The target is a DUF1273 family protein from Eubacteriales.

Target sequence: MADLRPVTCCFSGYRIEKMPFRNEDCPAALELFTSLDAAVAEAAADGCTRFLSGMSTGFDLWAAEAVLRARAALPVQLLCAVPFDGQADRFPLEWKRRFNLCLLAADKVYALSRSYHAGCFAARNRFMVDASSRLICYYDGRSGGTAQTVHMAEQSGLKIVNLADGQMSLL

Starting minibinder: MTKEEIRKKIKSSPAARKKFIELLDDFAEFKAKKILSGEIEPSKSFSPGYIYKLTDEELVDIVLKHKDDLLELV

A model of the two together, with the target as the first chain:
């Protein structure tokens, strides 16, 4: 049985309301999206073919969309790790639309729980880290789910590409 | 409904265009729920672009490509 971890990259970052920009049209957001496209392309050039998104609003869905853009020209696949079936039920309309469209276009969907339970998001994050050799993230040191995922990735030896650092040090 | 009939409706009426987008939203949610339950697999047949920023021709193409599935919701 082939080990797919060496060719699998996962994502972790903040939901929209925690990002340092309020809309997707501002220069900072456009720079992040450019960096995200570049990070996906770099991971693909290094041999990653499987890209695993947690499908939350903000960074996760931006990442899923970046993978789908890359799939037009690169041998990459979108894998969705959905913590429970109702994840998007209370998303704002625009984000629910993007969630649904990415899910339909995905190469594989992992529906990890039928219903919400305490710990389902942490379990989703553990699933992604355990399946991967690389993490592309947006992490600026604040506590929360992204911090936990980054710490898991560090403990498991994943290669970490942090776009918050790239955002600050863009050439 | 033919490609030209779809194009004509979308180009001639902002209300009709909005209705087609709402129908696509309903279709996407219907299919997504079936994917999550394990009833079907993702098909890769639906373009996930920024649906609210689609050009008229892109919307025509999507509606035409999925018209039989979309009619299933009606």
């Amino acid at each position: 049985m082939a080990d797919l971890r060496p060719v699998t990259c996962c994502f972790s970052g903040y939901r929209i309301e925690k990002m340092p920009f309020r809309n997707e049209d501002c220069p900072a957001a456009l720079e992040l999206f450019t960096s995200l496209d570049a990070a996906v392309a770099e991971a693909a050039a290094d041999g990653c073919t499987r890209f695993l998104s947690g499908m939350s609003t903000g960074f996760d869905l931006w990442a899923a969309e970046a993978v789908l853009r890359a799939r037009a020209a690169l041998p990459v696949q979108l894998l969705c790790a959905v913590p429970f079936d109702g994840q998007a039920d209370r998303f704002p309309l625009e984000w629910k639309r993007r969630f649904n469209l990415c899910l339909l276009a995905a190469d594989k969907v992992y529906a990890l729980s039928r219903s919400y339970h305490a710990g389902c998001f942490a379990a989703r994050n553990r699933f992604m880290v355990d399946a991967s050799s690389r993490l592309i993230c947006y992490y600026d040191g604040r506590s929360g789910g992204t911090a936990q995922t980054v710490h898991m990735a560090e403990q498991s030896g994943l290669k970490i590409v942090n776009l918050a650092d790239g955002q600050m040090s863009l050439l | 409904m033919t490609k030209e009939e779809i194009r004509k409706k979308i180009k001639s009426s902002p209300a009709a265009r909005k209705k087609f987008i709402e129908l696509l939203d309903d279709f996407a949610e219907f299919k997504a729920k079936k994917i999550l339950s394990g009833e079907i697999e993702p098909s890769k047949s639906f373009s996930p672009g920024y649906i609210y920023k689609l050009t008229d021709e892109e919307l025509v193409d999507i509606v035409l490509k999925h018209k039989d599935d979309l009619l299933e919701l009606v």

Nothing here has been measured in the lab: the structures and all effects on binding are computed predictions.

The first variant combines E29→A and P48→S in the binder, and predicted affinity is essentially unchanged. E29, in the second helix, only grazes the target's K96 and N100, so alanine has little to give up. In the loop after that helix, P48 rests against target L68, which serine just brushes. The starting design remains the running best.

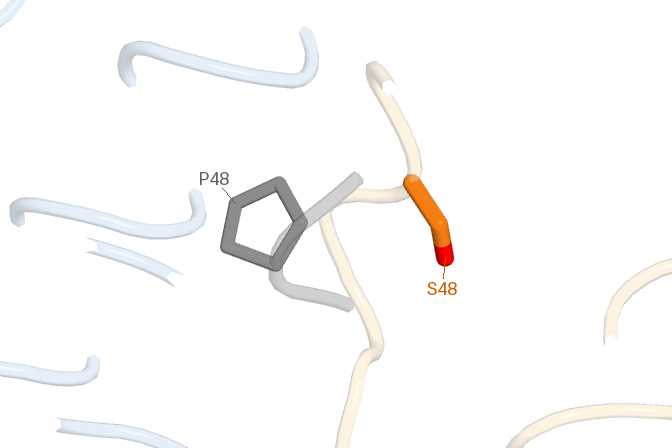
P48→S, with the old binder laid onto the new pose, the old side chain gray and the new one orange; target residues, blue in close-ups, are too distant to appear here. Here and below, any dashes link polar atoms that lie close in one sampled model; the discussion ignores those that don't recur across predictions.

Pairing E29→P with K44→S also makes no appreciable difference to predicted affinity. Loop residue K44 has a salt bridge to target D107 and a backbone hydrogen bond to target L104. Serine gives up both, but stays against D107 and bonds through its backbone to target R71, which may compensate. Position 29 remains peripheral, and neither replacement is kept.

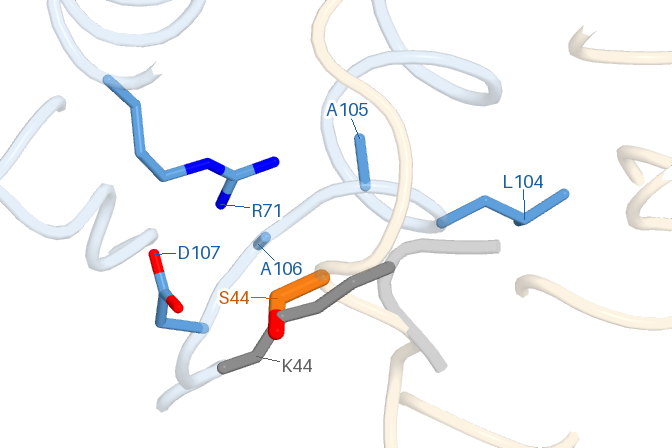
K44→S beside target R71 and L104 through D107.

P42→F together with P48→W is expected to reduce affinity. Binder F42 spreads across target A106 through V109, while W48 leaves target L68 for L101. Meanwhile, binder I35 loses its hold on target L104 and V109, and K44 loses its backbone bond to L104. Large rings in place of rigid prolines may distort the loop, though the blame cannot be divided between them.

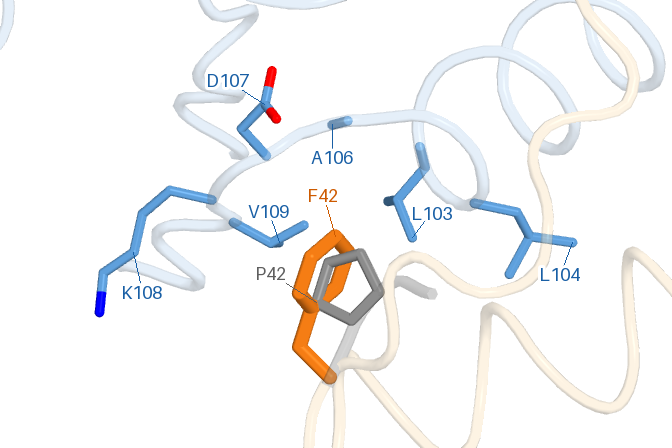
P42→F with target L103, L104 and A106 through V109.

With H66→Y, in the binder's third helix, predicted affinity is higher. Neither side chain touches the target consistently here, so direct contact does not explain the gain. Elsewhere, binder L24 and F27 settle against target L101 and L104, respectively, and the K44 backbone bonds to target R71, although binder D25 stops packing against target R97. Tyrosine may act indirectly, by adjusting how the helices sit. This variant becomes the running best.

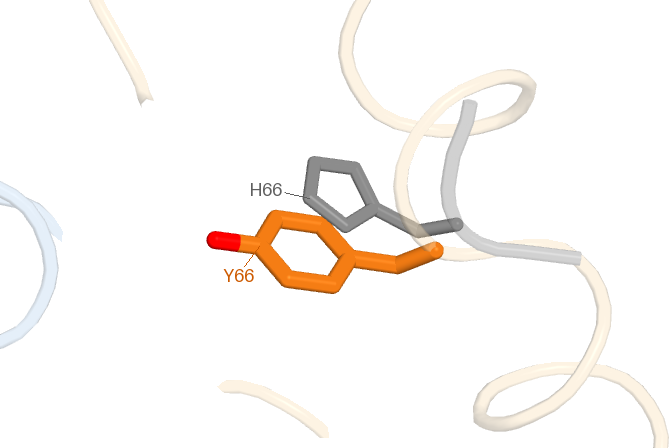
H66→Y, with no target residue near enough to draw.

On that background, Y50→R scores about level with the running best. The loop tyrosine lies against target R69, whereas arginine forms a salt bridge with the target's D25. Trading packing for a charge pair appears to be an even exchange, and Y50 stays.

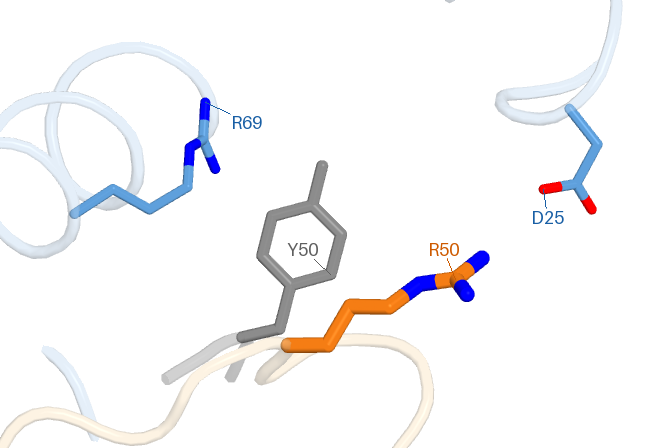
Y50→R with target D25 and R69.

The combination of S37→A and S43→D is predicted to stabilize the complex greatly. Contacts at the replaced positions do not show why: binder residue 37, in the second helix, still skims target R114, and loop residue 43 keeps its backbone hydrogen bond to target L104. The differences lie elsewhere, as binder I35, P48 and Y66 gain packing against target L103, A105 and L104, respectively, while binder A32 leaves L103. Alanine favors helices and aspartate often stabilizes turns, so the pair may improve the binder's shape, but neither can be credited alone. Both join Y66 in the new running best.

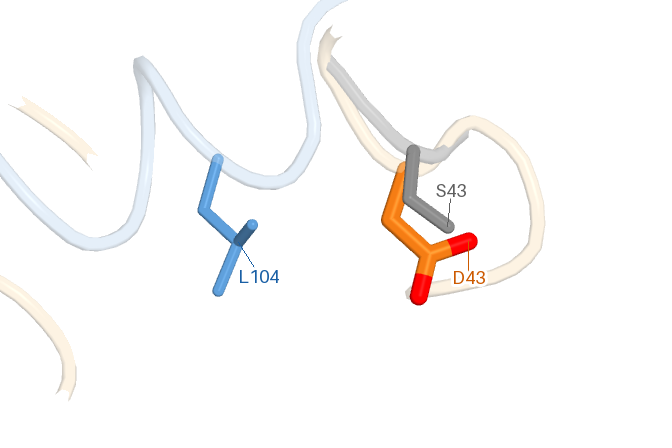
S43→D next to target L104.

Predicted affinity is far lower when A32→E and L36→I are made together. In the running best, these second-helix residues fit closely, A32 against target N100 and L36 against target V82, D85 and L103. The variant cannot be placed reliably on the target, so its contacts are unknown. A long, charged glutamate may not fit where alanine does, or isoleucine's branching near the backbone may spoil the fit at 36.

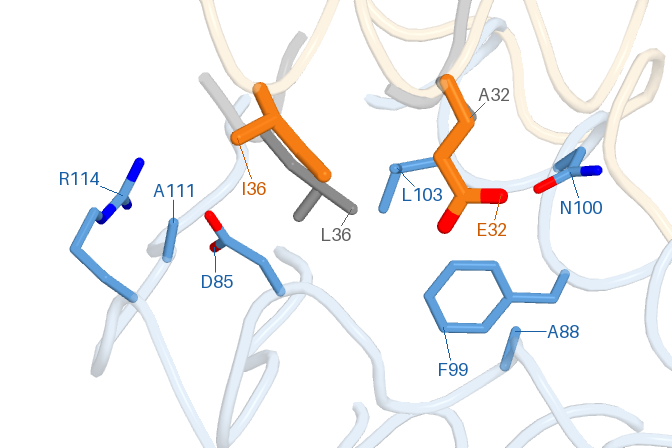
A32→E and L36→I, with the variant laid onto the earlier design's pose, among target residues including D85, F99, N100, L103 and R114.

D43→E is expected to reduce affinity sharply. The side chain grows by just one carbon, keeping its charge, and the backbone bond to target L104 survives. Yet binder A28, I35 and P48 lose their packing on target L101, L103 and A105, while binder A32 returns to L103, partly undoing the shifts that came with A37 and D43. Negative charge alone is evidently not enough, and the loop's shape may depend on a short side chain here.

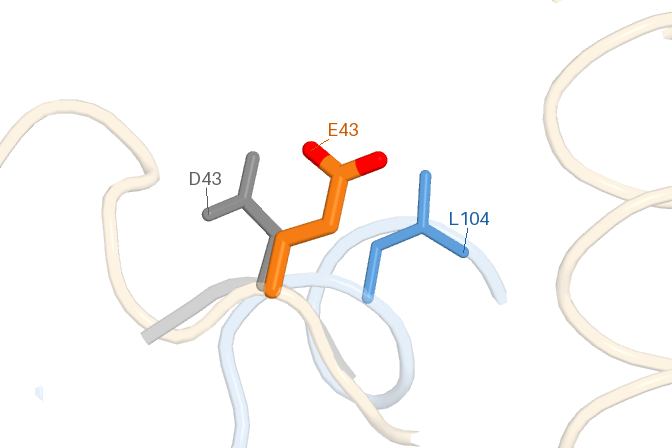
D43→E alongside target L104.

The loop replacement I51→H scores below the running best. Isoleucine nestles against the target's E65, R98 and L101, while histidine finds no lasting contact, and binder A28 slips off L101 too. A branched hydrocarbon probably suits that leucine and the carbon stems of the charged residues better than a polar ring does.

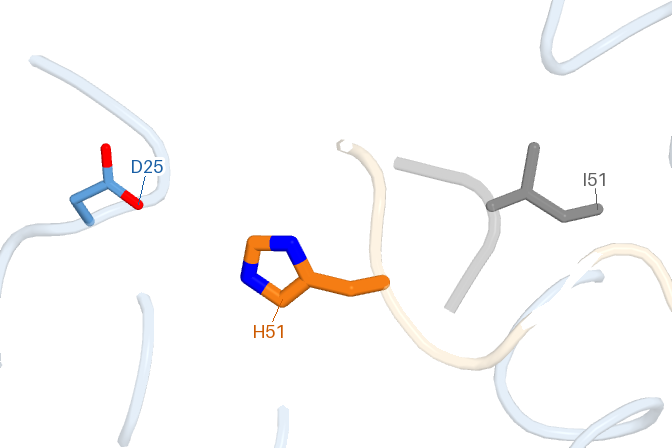
I51→H, with the old binder laid onto the new pose and target D25 drawn.

Making E29→D along with Y66→I is computed to be unfavorable. Binder D29 gains a salt bridge to target K96, but I66 fails to keep the tyrosine's contact with target L104, and binder A28 parts from target L101. Since position 29 tolerates other residues in earlier variants and Y66 helps on its own, removing the tyrosine is the likelier cause, though this pair does not isolate it.

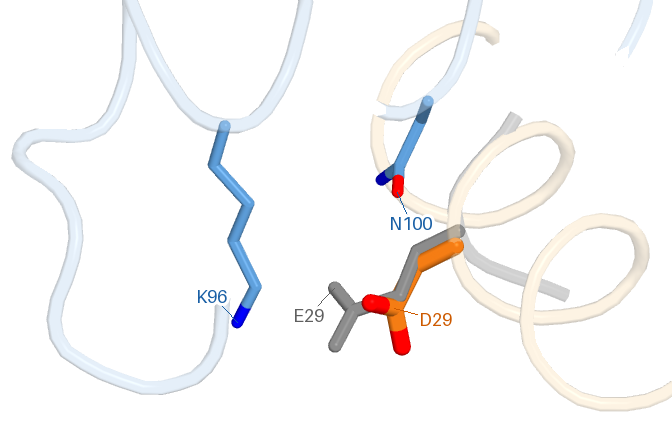
E29→D with target K96 and N100.

K44→T plus F46→D is predicted to destabilize the complex severely. Threonine sits against target D107 much as lysine does. Binder F46, however, covers target L101, L104 and A105 and bonds through its backbone to target R71, and aspartate keeps none of this. Nearby, binder P48 comes away from A105. Putting a charge in place of a ring that covers a hydrophobic patch is the probable cost, although a contribution from T44 cannot be excluded.

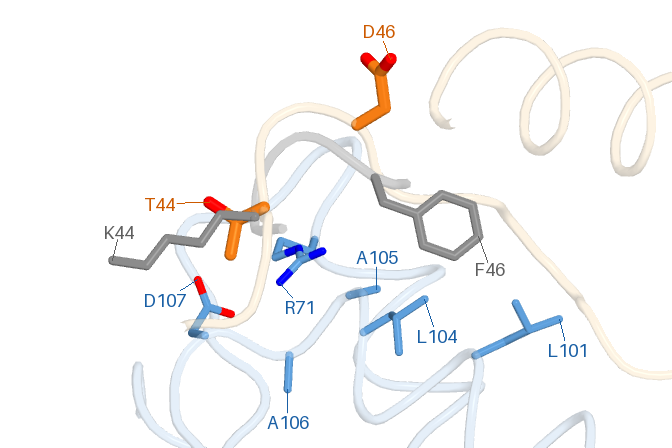
K44→T and F46→D with target R71, L101 and L104 through D107.

For P48→L on its own, predicted affinity is lower. Proline fits against target L68 and A105, but leucine moves to target L101, as tryptophan does in the earlier pair. Binder I35 also loses target L103, and Y66 loses target L104. Given that serine is tolerated in the first variant, the loop seems to need a compact residue here.

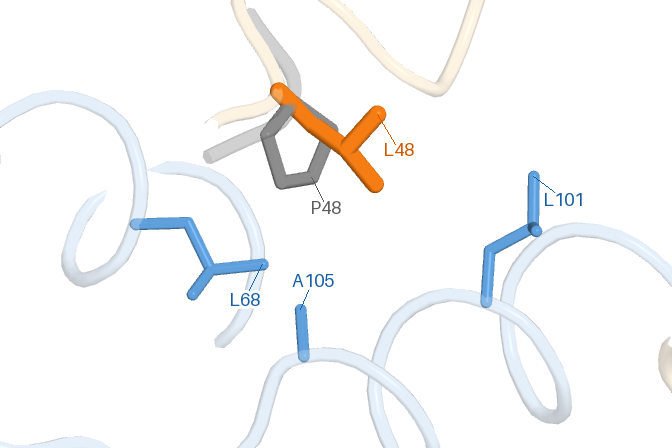
P48→L among target L68, L101 and A105.

F46→Y leaves predicted affinity about where it is. Tyrosine retains the backbone bond to target R71 and the packing on target L104 and A105, though not L101, and binder Y52 picks up a hydrogen bond to target D25. An aromatic ring seems to do the job with or without a hydroxyl. The running best keeps F46.

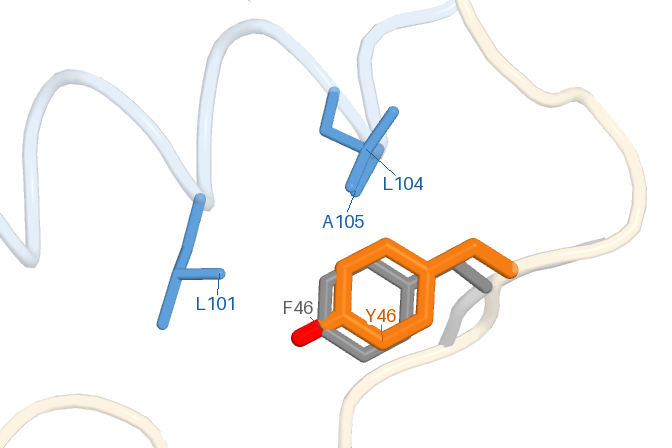
F46→Y with target L101, L104 and A105.

L36→F is computed to be roughly neutral. Like leucine, phenylalanine lies against target V82 and D85. It adds target F84 and A111, while giving up L103 and a backbone bond to R114. This part of the target apparently has room for a larger hydrophobic group without rewarding it, so L36 stays.

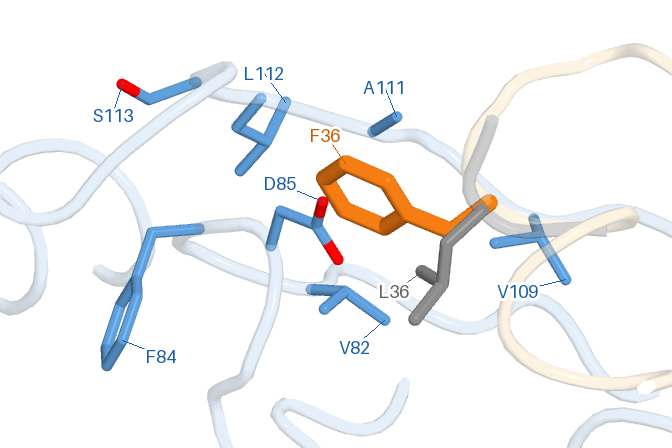
L36→F amid target residues including V82, F84, D85 and A111.

At the same position, L36→N scores far below the running best. Asparagine hydrogen bonds to target D85 but abandons V82 and L103. The losses extend along the helix, with binder L24 and A28 leaving target L101 and I35 leaving L103. Set beside phenylalanine, this suggests that hydrophobic bulk at 36 anchors the helix and that a hydrogen bond is a poor substitute.

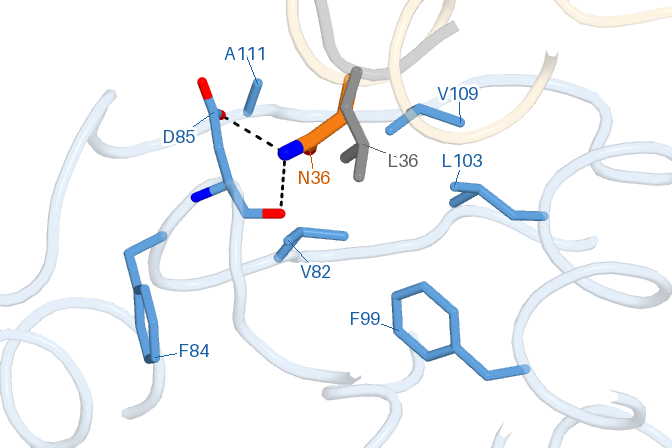
L36→N amid target residues including V82, D85, F99 and L103.

With Y52→D, predicted affinity hardly moves. The loop tyrosine leans on target E24, F33 and R98, whereas aspartate loses that packing and puts a negative charge near target E65. That looks costly, but new contacts from binder D43 to target L104 and from I51 to target C102 may offset it. The replacement is not carried forward.

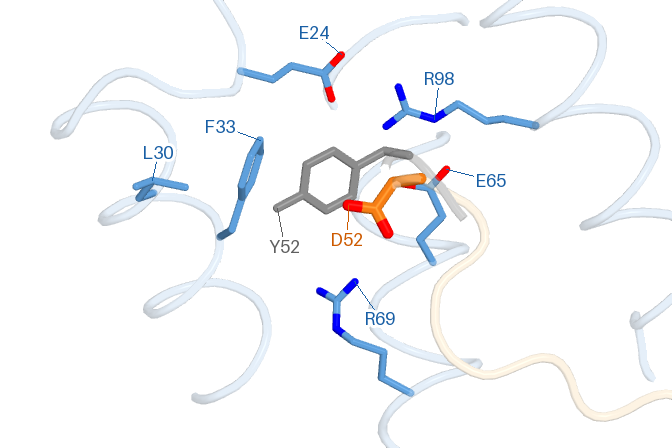
Y52→D with target residues including E24, F33, E65 and R98.

A28→N, in the second helix, is expected to reduce affinity greatly. Alanine tucks against target L101, while asparagine meets target L104 instead. Binder L24 also loses L101, the F46 backbone loses its bond to target R71, and Y50 separates from target R69. The larger, polar side chain probably does not fit this close approach between helices, and the disturbance seems to reach the loop.

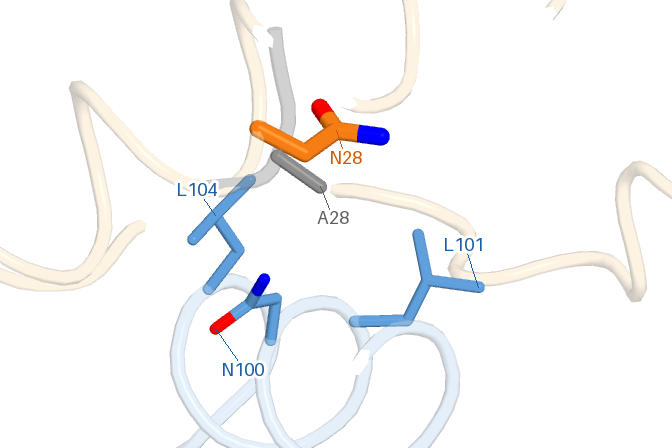
A28→N beside target N100, L101 and L104.

The best design overall carries S37→A, S43→D and H66→Y. Its predicted affinity is far higher than that of the starting design, and its interface is modelled with confidence.

Final sequence: MTKEEIRKKIKSSPAARKKFIELLDDFAEFKAKKILAGEIEPDKSFSPGYIYKLTDEELVDIVLKYKDDLLELV

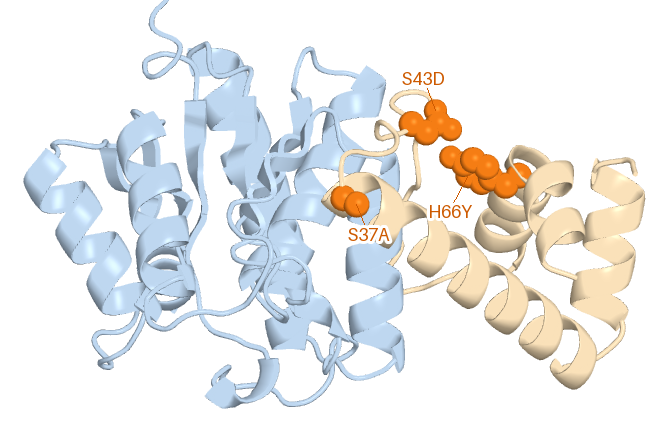
The whole final complex, with the target pale blue, the binder pale orange and the replaced side chains A37, D43 and Y66 as orange spheres.

The predictions favor a binder that covers the target's hydrophobic L101, L103, L104 and A105 with both a helix and a loop. On the binder's second helix, L24, F27, A28, K31, I35 and L36 supply that packing, with binder D25 forming a salt bridge to target R97. Position 28 does better with small alanine than with asparagine, and 36 needs a substantial hydrophobic side chain, either leucine or phenylalanine. Alanine is also the safer choice at 32, although it is replaced only as part of a pair.

In the binder's loop, the predictions favor an aromatic ring at 46, a compact residue such as proline at 48 and hydrophobic isoleucine at 51. They also favor aspartate at 43 together with alanine at 37, and tyrosine at 66 in the third helix, all of which may work partly through the binder's shape. Positions 29, 44, 50 and 52 appear more forgiving. The things to avoid are polar or charged replacements in the hydrophobic contacts at 28, 36, 46 and 51, extra bulk at 48 and the longer glutamate at 43. On this target, a new salt bridge or hydrogen bond is not predicted to make up for losing the central hydrophobic fit.